# Side-chain swaps in a minibinder against a DinB-like protein

How can a small helical protein satisfy a surface that mixes tyrosine and proline rings, clustered histidines, and charges of both signs? Nonpolar groups benefit from cover, while polar groups need partners to replace the water they lose. This is the problem that a DinB-like domain-containing protein from Flavobacteriaceae poses for a 73-residue minibinder.

Target sequence: MTVQDIQPDEYNPYYKTYIDKVGDGDLLELLYKRQEITTKFFKSLDESKYLYRYADGKWTPLEILQHIIDTERIFYYRALRFARMDATPLIGFEHNDYINPSRANNKSMPQIIKEYDVERQHSLVLFQSLEEDVFSFKGTANGSAMTARAIAAIMIGHEKHHIEVIKERYL

Starting binder: QRFDFESMTDAEQIAMRDAFLRVLQRELDDQDYDHLANGHSVGGLTPAAALALSFVDQLERHLQERSAREARR

Predicted starting complex, target first:
Amino acid sequence: MTVQDIQPDEYNPYYKTYIDKVGDGDLLELLYKRQEITTKFFKSLDESKYLYRYADGKWTPLEILQHIIDTERIFYYRALRFARMDATPLIGFEHNDYINPSRANNKSMPQIIKEYDVERQHSLVLFQSLEEDVFSFKGTANGSAMTARAIAAIMIGHEKHHIEVIKERYL
Amino acid sequence: QRFDFESMTDAEQIAMRDAFLRVLQRELDDQDYDHLANGHSVGGLTPAAALALSFVDQLERHLQERSAREARR
Repeated sequence: MTVQDIQPDEYNPYYKTYIDKVGDGDLLELLYKRQEITTKFFKSLDESKYLYRYADGKWTPLEILQHIIDTERIFYYRALRFARMDATPLIGFEHNDYINPSRANNKSMPQIIKEYDVERQHSLVLFQSLEEDVFSFKGTANGSAMTARAIAAIMIGHEKHHIEVIKERYL
Repeated sequence: QRFDFESMTDAEQIAMRDAFLRVLQRELDDQDYDHLANGHSVGGLTPAAALALSFVDQLERHLQERSAREARR
């Protein structure tokens, strides 16, 4: 399945900007390949950047990677429920409220990269267990329709977005 | 501002929405856009960004209401 299979009614419109970043190819193959790309990027950051904020109130690169991980964990949970045809409306989450309690700035870069690696493998095992038809089952998150295949695309585009931001604003 | 979506084709609605999404992506920083995409309010908008946000939110409500009417038929 590819990003072209995803219909506009499978996600909240604000996620379109992330989905547009996915590019060509099989979604699960892209999600798998992203693991090495993302870990190499964060490993390549100079240590002097780990706690850098380009302006008051902006996240550090450690907090950004933690945000990517936490978002993937929530999206994993949603993907599971939608793939099981669970019609319960799922509530949203306030990602800004997660950053301070995460204590991401107290983690070493190797430890938080390990957390990312484990979470990505966890996501891939779930998606690889699913037959193709369940990827299009619509659930509800934060008042909008969402599917497991849209989630896979958003995971790809969301981390690409944040890496682009680090390259443009932090380096 | 209120928009008259019934005077627009579906293609016009989508094209305008996509243009306004690009305005929001350009005008908001990364955390504010990510905050918005996860369903939360953002402050300090320029007039262009405020107009764009208003259009996207109103169109989404309009499409949800239209879908609900069609389901009741």

All structures and outcomes here are computed predictions, plausible but untested by experiment. Each step makes one swap in the working design, the best binder so far.

## H35R

What happens when arginine replaces histidine 35 in the binder's second helix?

Predicted binding is improved, and R35 joins the working design. Histidine hydrogen-bonds to target E94 and N96. Arginine rests against both and forms a salt bridge with E94, which probably outweighs the bonds given up.

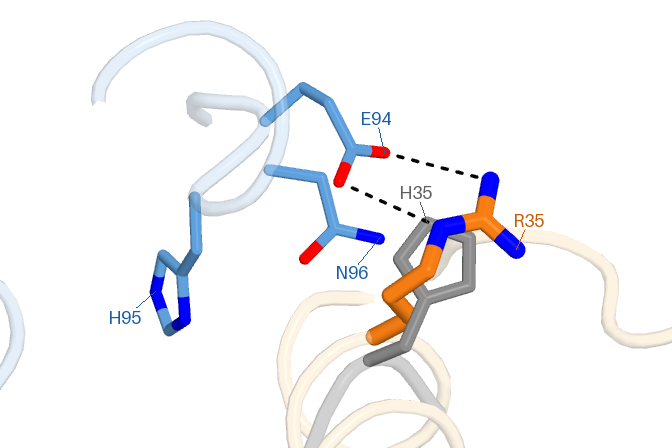
H35R beside target E94, H95 and N96, with the old side chain gray, the new one orange and target residues blue. The close-ups each come from a single predicted structure, whose polar contacts are dashed; only those that persist from model to model count as bonds in the text.

## L53Y

How does tyrosine fare in place of leucine 53 in the third helix?

The calculation disfavors it, so leucine stays. Either residue touches target Y14, but with tyrosine, binder D57 loses its hydrogen bond to Y14. The larger ring may disturb that arrangement.

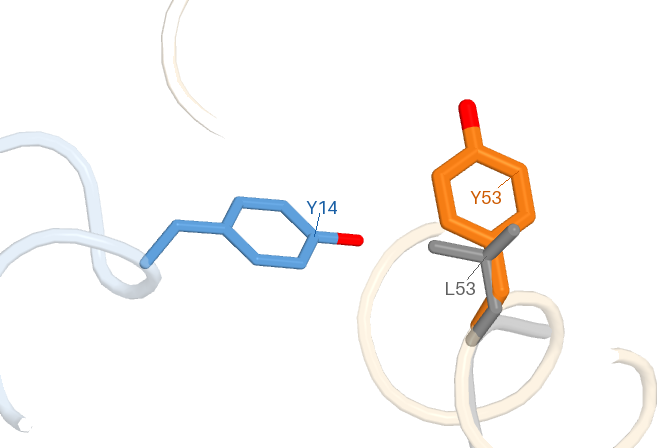
L53Y beside target Y14.

## Q31H

What follows from exchanging glutamine 31, in the second helix, for histidine?

The modelled interaction gets weaker, and glutamine is retained. It hydrogen-bonds to the backbone of target G57 and W59, whereas histidine only leans against W59. The rigid ring apparently cannot position its polar atoms as the flexible amide does.

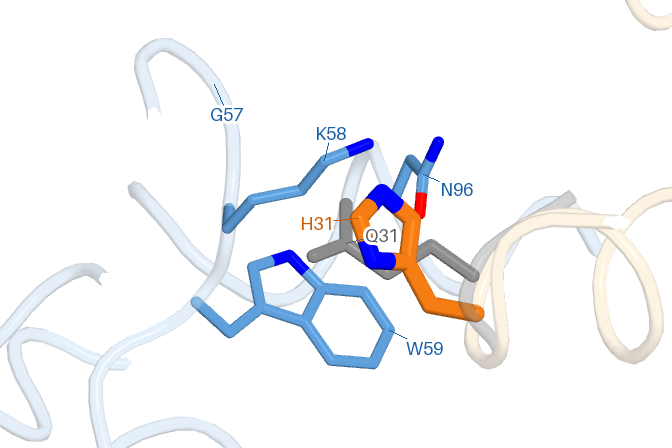
Q31H with target G57, K58, W59 and N96.

## D57Q

How does the design respond to glutamine at position 57 of the third helix?

Predicted binding is reduced, so D57 remains. Aspartate hydrogen-bonds to target Y14, which glutamine only grazes, and binder L24 also loses contact with that tyrosine. A short carboxylate seems better suited to accepting a bond from the tyrosine hydroxyl.

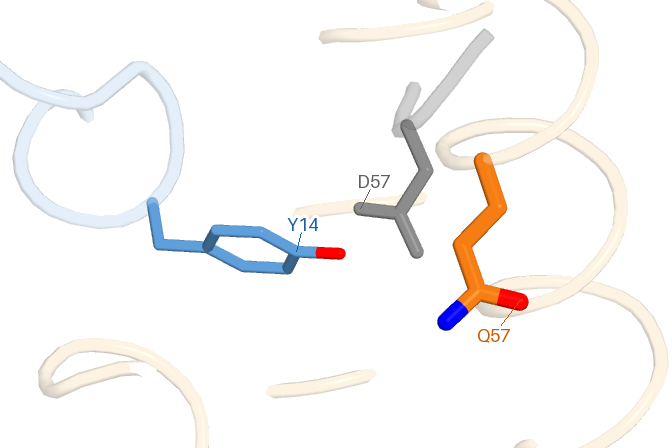
D57Q beside target Y14.

## Y33Q

What if tyrosine 33 in the second helix becomes glutamine?

This swap is strongly disfavored by the calculation and is dropped. Tyrosine lies against target Y14, T17 and Y18, hydrogen-bonding to T17 and the Y14 backbone. The variant cannot be placed reliably, so its contacts are unknown, but glutamine plausibly lacks the necessary reach and surface.

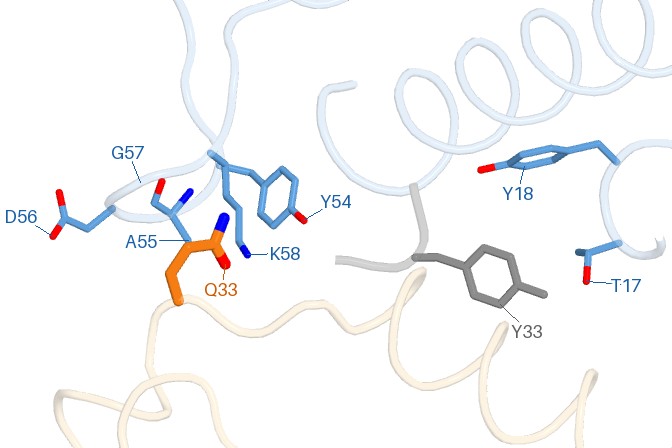
Y33Q laid onto the earlier design's pose, near target T17, Y18, Y54 and K58.

## D29I

What does isoleucine do at position 29, in the loop before the second helix?

The modelled interface deteriorates, and aspartate is kept. Its salt bridge with target K58 gives way to glancing contact with target V165 and R169, probably too little to repay a lost charge pair.

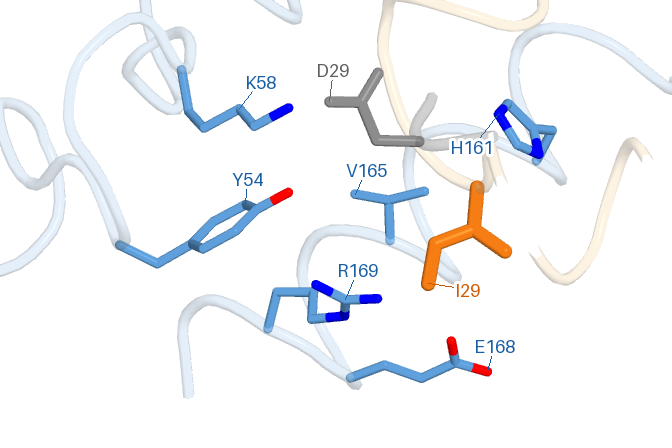
D29I among target residues including K58, V165 and R169.

## D18L

What comes of replacing aspartate 18 in the first helix with leucine?

Predicted binding is sharply reduced, so the working design keeps D18. Aspartate forms a salt bridge with target K16, which leucine cannot do. That loss is a likely cause, although the variant yields no trustworthy bound structure to check.

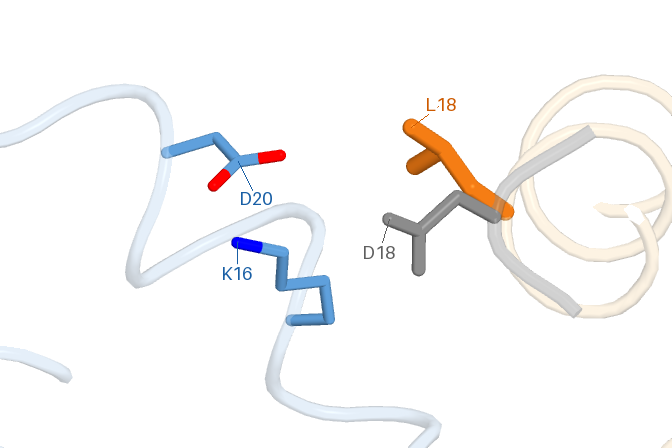
D18L near target K16 and D20.

## D34E

What is the effect of lengthening aspartate 34, in the second helix, to glutamate?

The modelled interface improves, and E34 is carried forward. Both acids hydrogen-bond to target H67, H158 and H162. Glutamate gives up a bond to target Y18 but nestles against H67 and H158, while binder D30 gains a bond to target H161. The extra methylene appears to fill the histidine cluster more snugly.

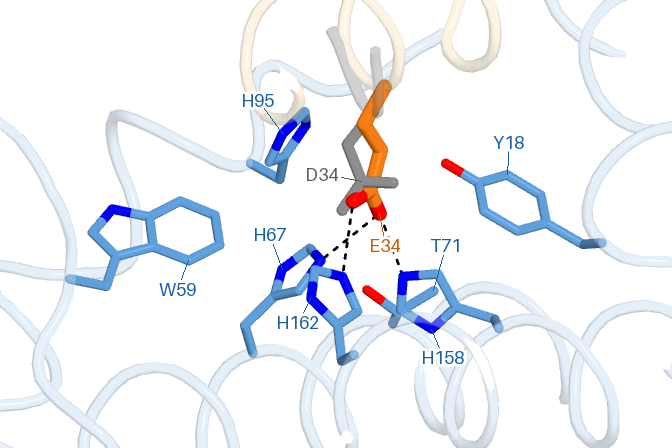
D34E with target Y18, H67, H95, H158 and H162.

## R17H

How does histidine compare with arginine at position 17 of the first helix?

The calculation favors histidine, and it is adopted. Arginine only brushes target P8, P13 and K16. Histidine sits against P13 and K16 and hydrogen-bonds to the P13 backbone. This closer fit seems to outweigh a new approach between the like charges of binder D18 and target D20.

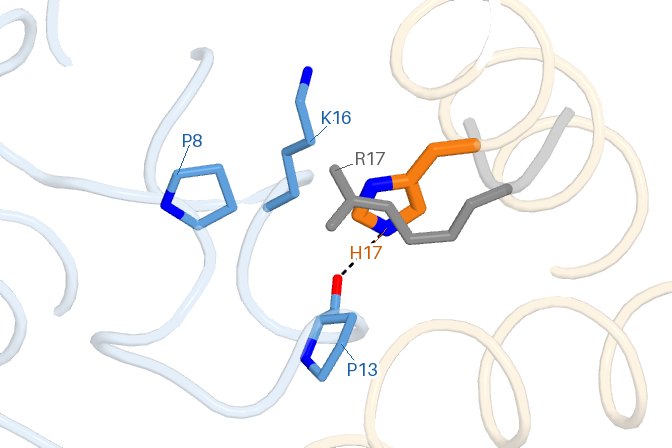
R17H near target P8, P13 and K16.

## H40G

What happens when histidine 40, in the loop after the second helix, becomes glycine?

The modelled interaction gets much weaker, so histidine stays. It hydrogen-bonds to the backbone of target F93 and contacts target E94, and glycine scarcely reaches either. Elsewhere, binder H17 loses its bond to target P13, and binder D18 its salt bridge. Added loop flexibility may let the whole binder shift.

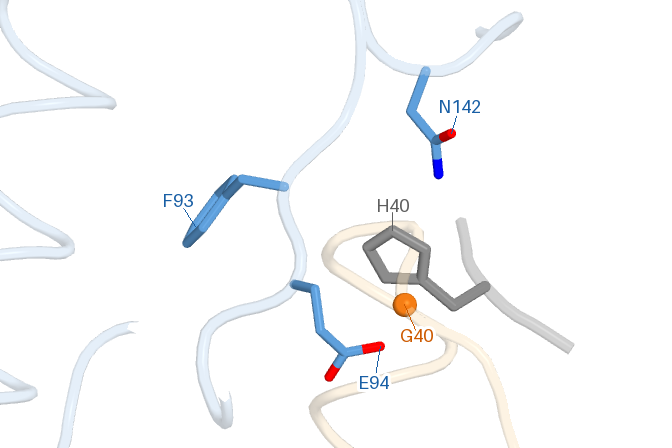
H40G with target F93, E94 and N142.

## R35K

How does lysine compare with the arginine now at binder position 35?

Predicted binding is reduced, and R35 holds its place. Lysine still touches target E94 but loses the salt bridge and the contact with target N96. Positive charge alone seems insufficient, with arginine's broad guanidinium group probably supplying the required geometry.

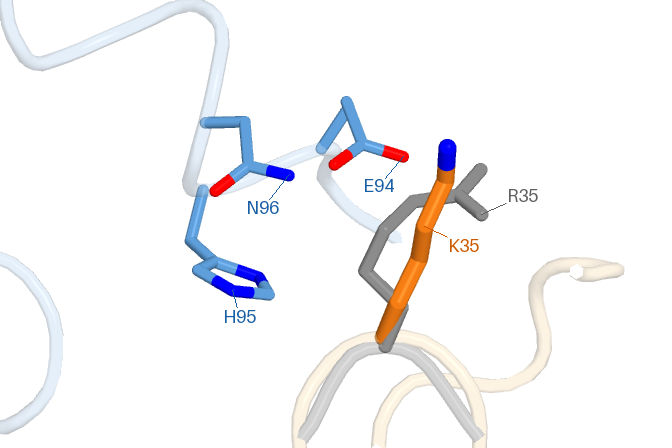
R35K beside target E94, H95 and N96.

## Y33R

What results from putting arginine at binder position 33?

Predicted binding is greatly reduced, and Y33 remains. No dependable placement emerges to show what replaces tyrosine's hydrogen bonds to target T17 and the Y14 backbone. Together with Y33Q, this suggests that a flexible polar chain cannot stand in for a rigid, hydroxyl-bearing ring.

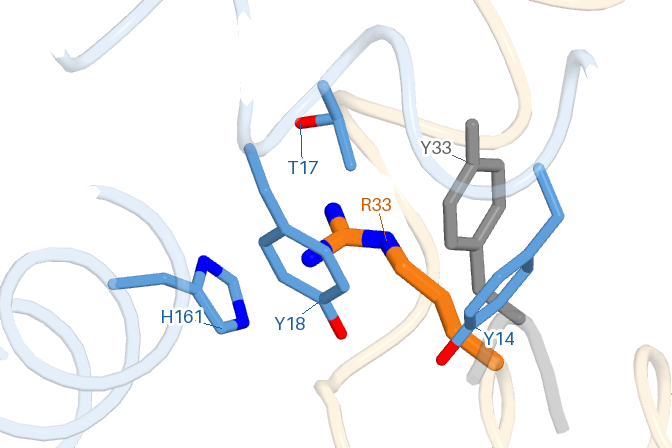
Y33R near target Y14, T17, Y18 and H161.

## V56L

What if valine 56 in the third helix grows to leucine?

The modelled interface deteriorates markedly, so valine is retained. It touches both target P13 and Y14, whereas leucine touches only Y14. The hydrogen bond from binder L53's backbone to Y14 also disappears, as does binder S67's contact with target D9. The longer side chain may displace the helix.

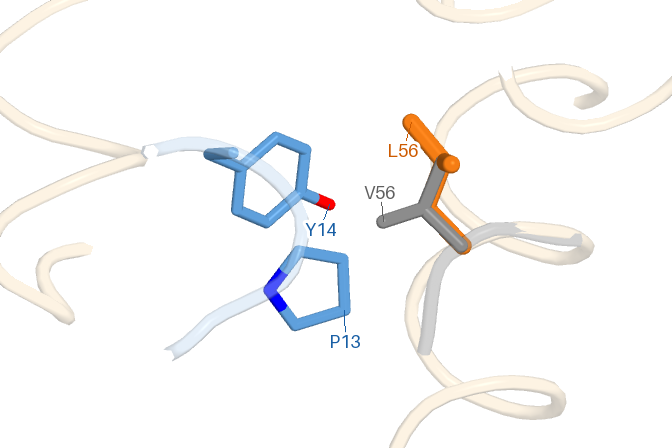
V56L beside target P13 and Y14.

## H17E

How does glutamate fare at binder position 17?

It is disfavored by the calculation, leaving H17 in place. Glutamate hardly meets target P13, losing both the backbone hydrogen bond and the contact with target K16. Unlike histidine, a carboxylate cannot donate to a backbone carbonyl, which may explain the difference.

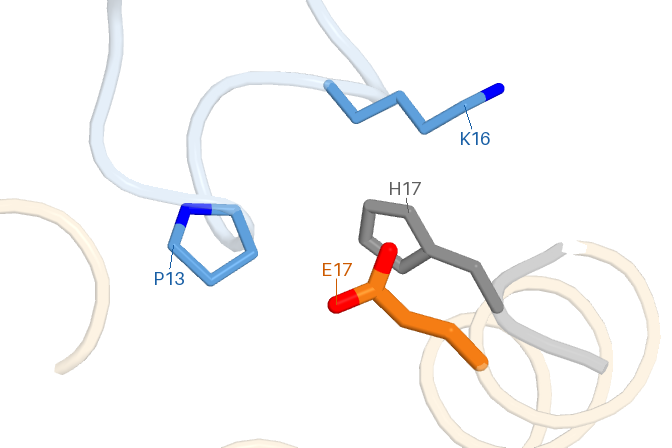
H17E beside target P13 and K16.

## L21D

What follows when aspartate replaces leucine 21 in the first helix?

The modelled interaction becomes far weaker, and the swap is discarded. Leucine covers target Y14, K16 and T17, while aspartate merely skims T17. Binder Y33 also loses its bond to T17. New hydrogen bonds from binder Q25 and Q64 apparently cannot make up for the missing nonpolar cover.

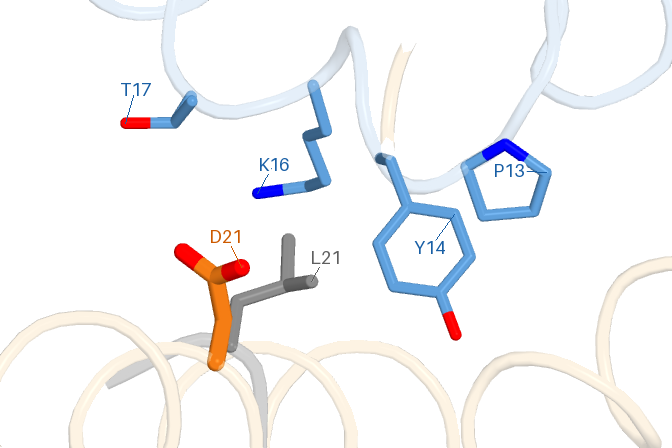
L21D with target P13, Y14, K16 and T17.

## L53V

What does shortening binder leucine 53 to valine do?

Predicted binding is improved, and V53 enters the working design. Both residues hydrogen-bond to target Y14 through their own backbone, so the contacts do not explain this step. Taken with L53Y, it hints that less bulk suits the position.

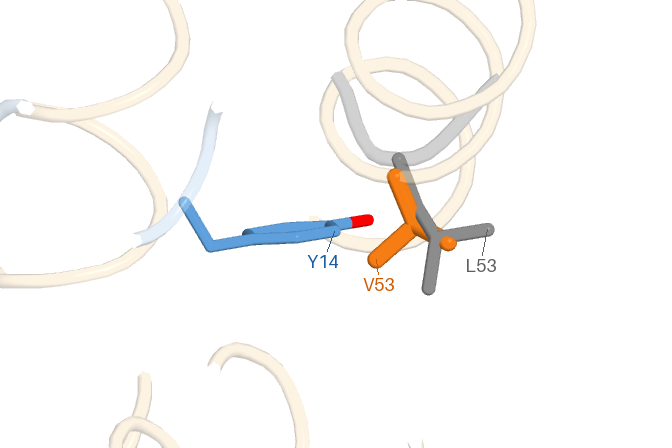
L53V beside target Y14.

## N38E

What is the effect of glutamate in place of asparagine 38 in the second helix?

Predicted binding is essentially unchanged, so N38 stays. Both residues bond to target Y15 and, through their backbone, to target N142. Glutamate trades a bond to target H95 for a salt bridge with R78 and a bond to the F93 backbone, while binder A37 loses its backbone bond to Y15. Gains and losses may roughly cancel.

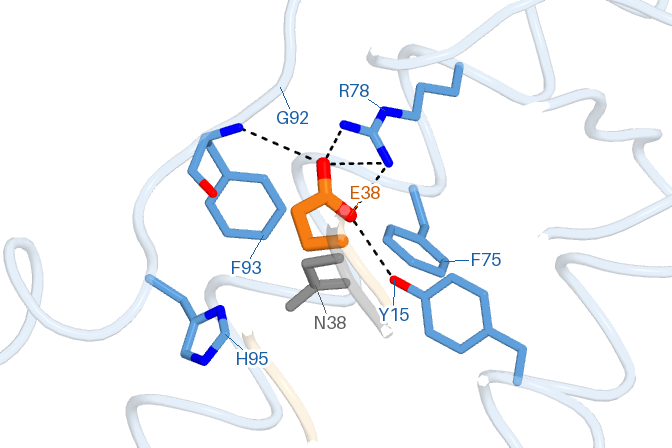
N38E among target residues including Y15, R78, F93 and H95.

## The design with R17H/D34E/H35R/L53V

The best design overall carries R17H/D34E/H35R/L53V, and its predicted binding is greatly improved over the start, with a confidently modelled interface.

Final binder: QRFDFESMTDAEQIAMHDAFLRVLQRELDDQDYERLANGHSVGGLTPAAALAVSFVDQLERHLQERSAREARR

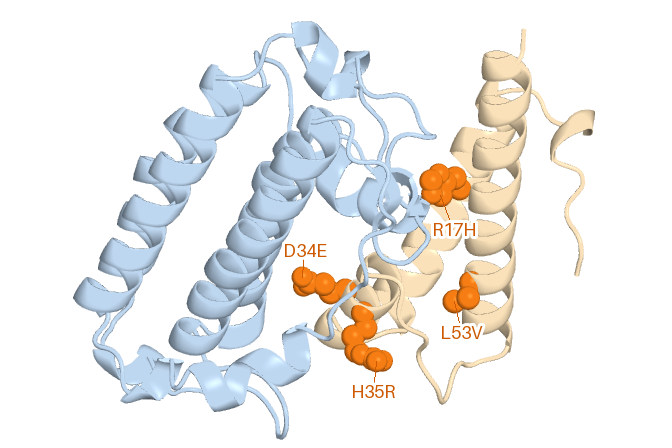
The final complex, with the target pale blue, the binder pale orange and the R17H/D34E/H35R/L53V side chains as orange spheres.

## What this target wants from a binder

Along the target stretch from P13 to T17, the predictions favor close-fitting cover combined with well-placed polar groups. The binder supplies nonpolar L21, aromatic Y33 and compact valines at 53 and 56, with H17 and D57 as hydrogen-bond partners. The target's histidine cluster is better served by glutamate than aspartate at binder position 34.

Elsewhere, the calculation favors binder acids at 18 and 29 facing target K16 and K58, and arginine at 35 facing target E94. Binder Q31 and H40 reach the backbone of target loops, while position 38 accepts asparagine or glutamate.

The predictions argue against extra bulk at binder positions 53 and 56, acids at 17 and 21, flexible polar chains at 33, glycine at 40, and hydrocarbons in place of the salt-bridging aspartates. Even residues of similar chemistry can fare differently, so length and shape deserve as much attention as charge.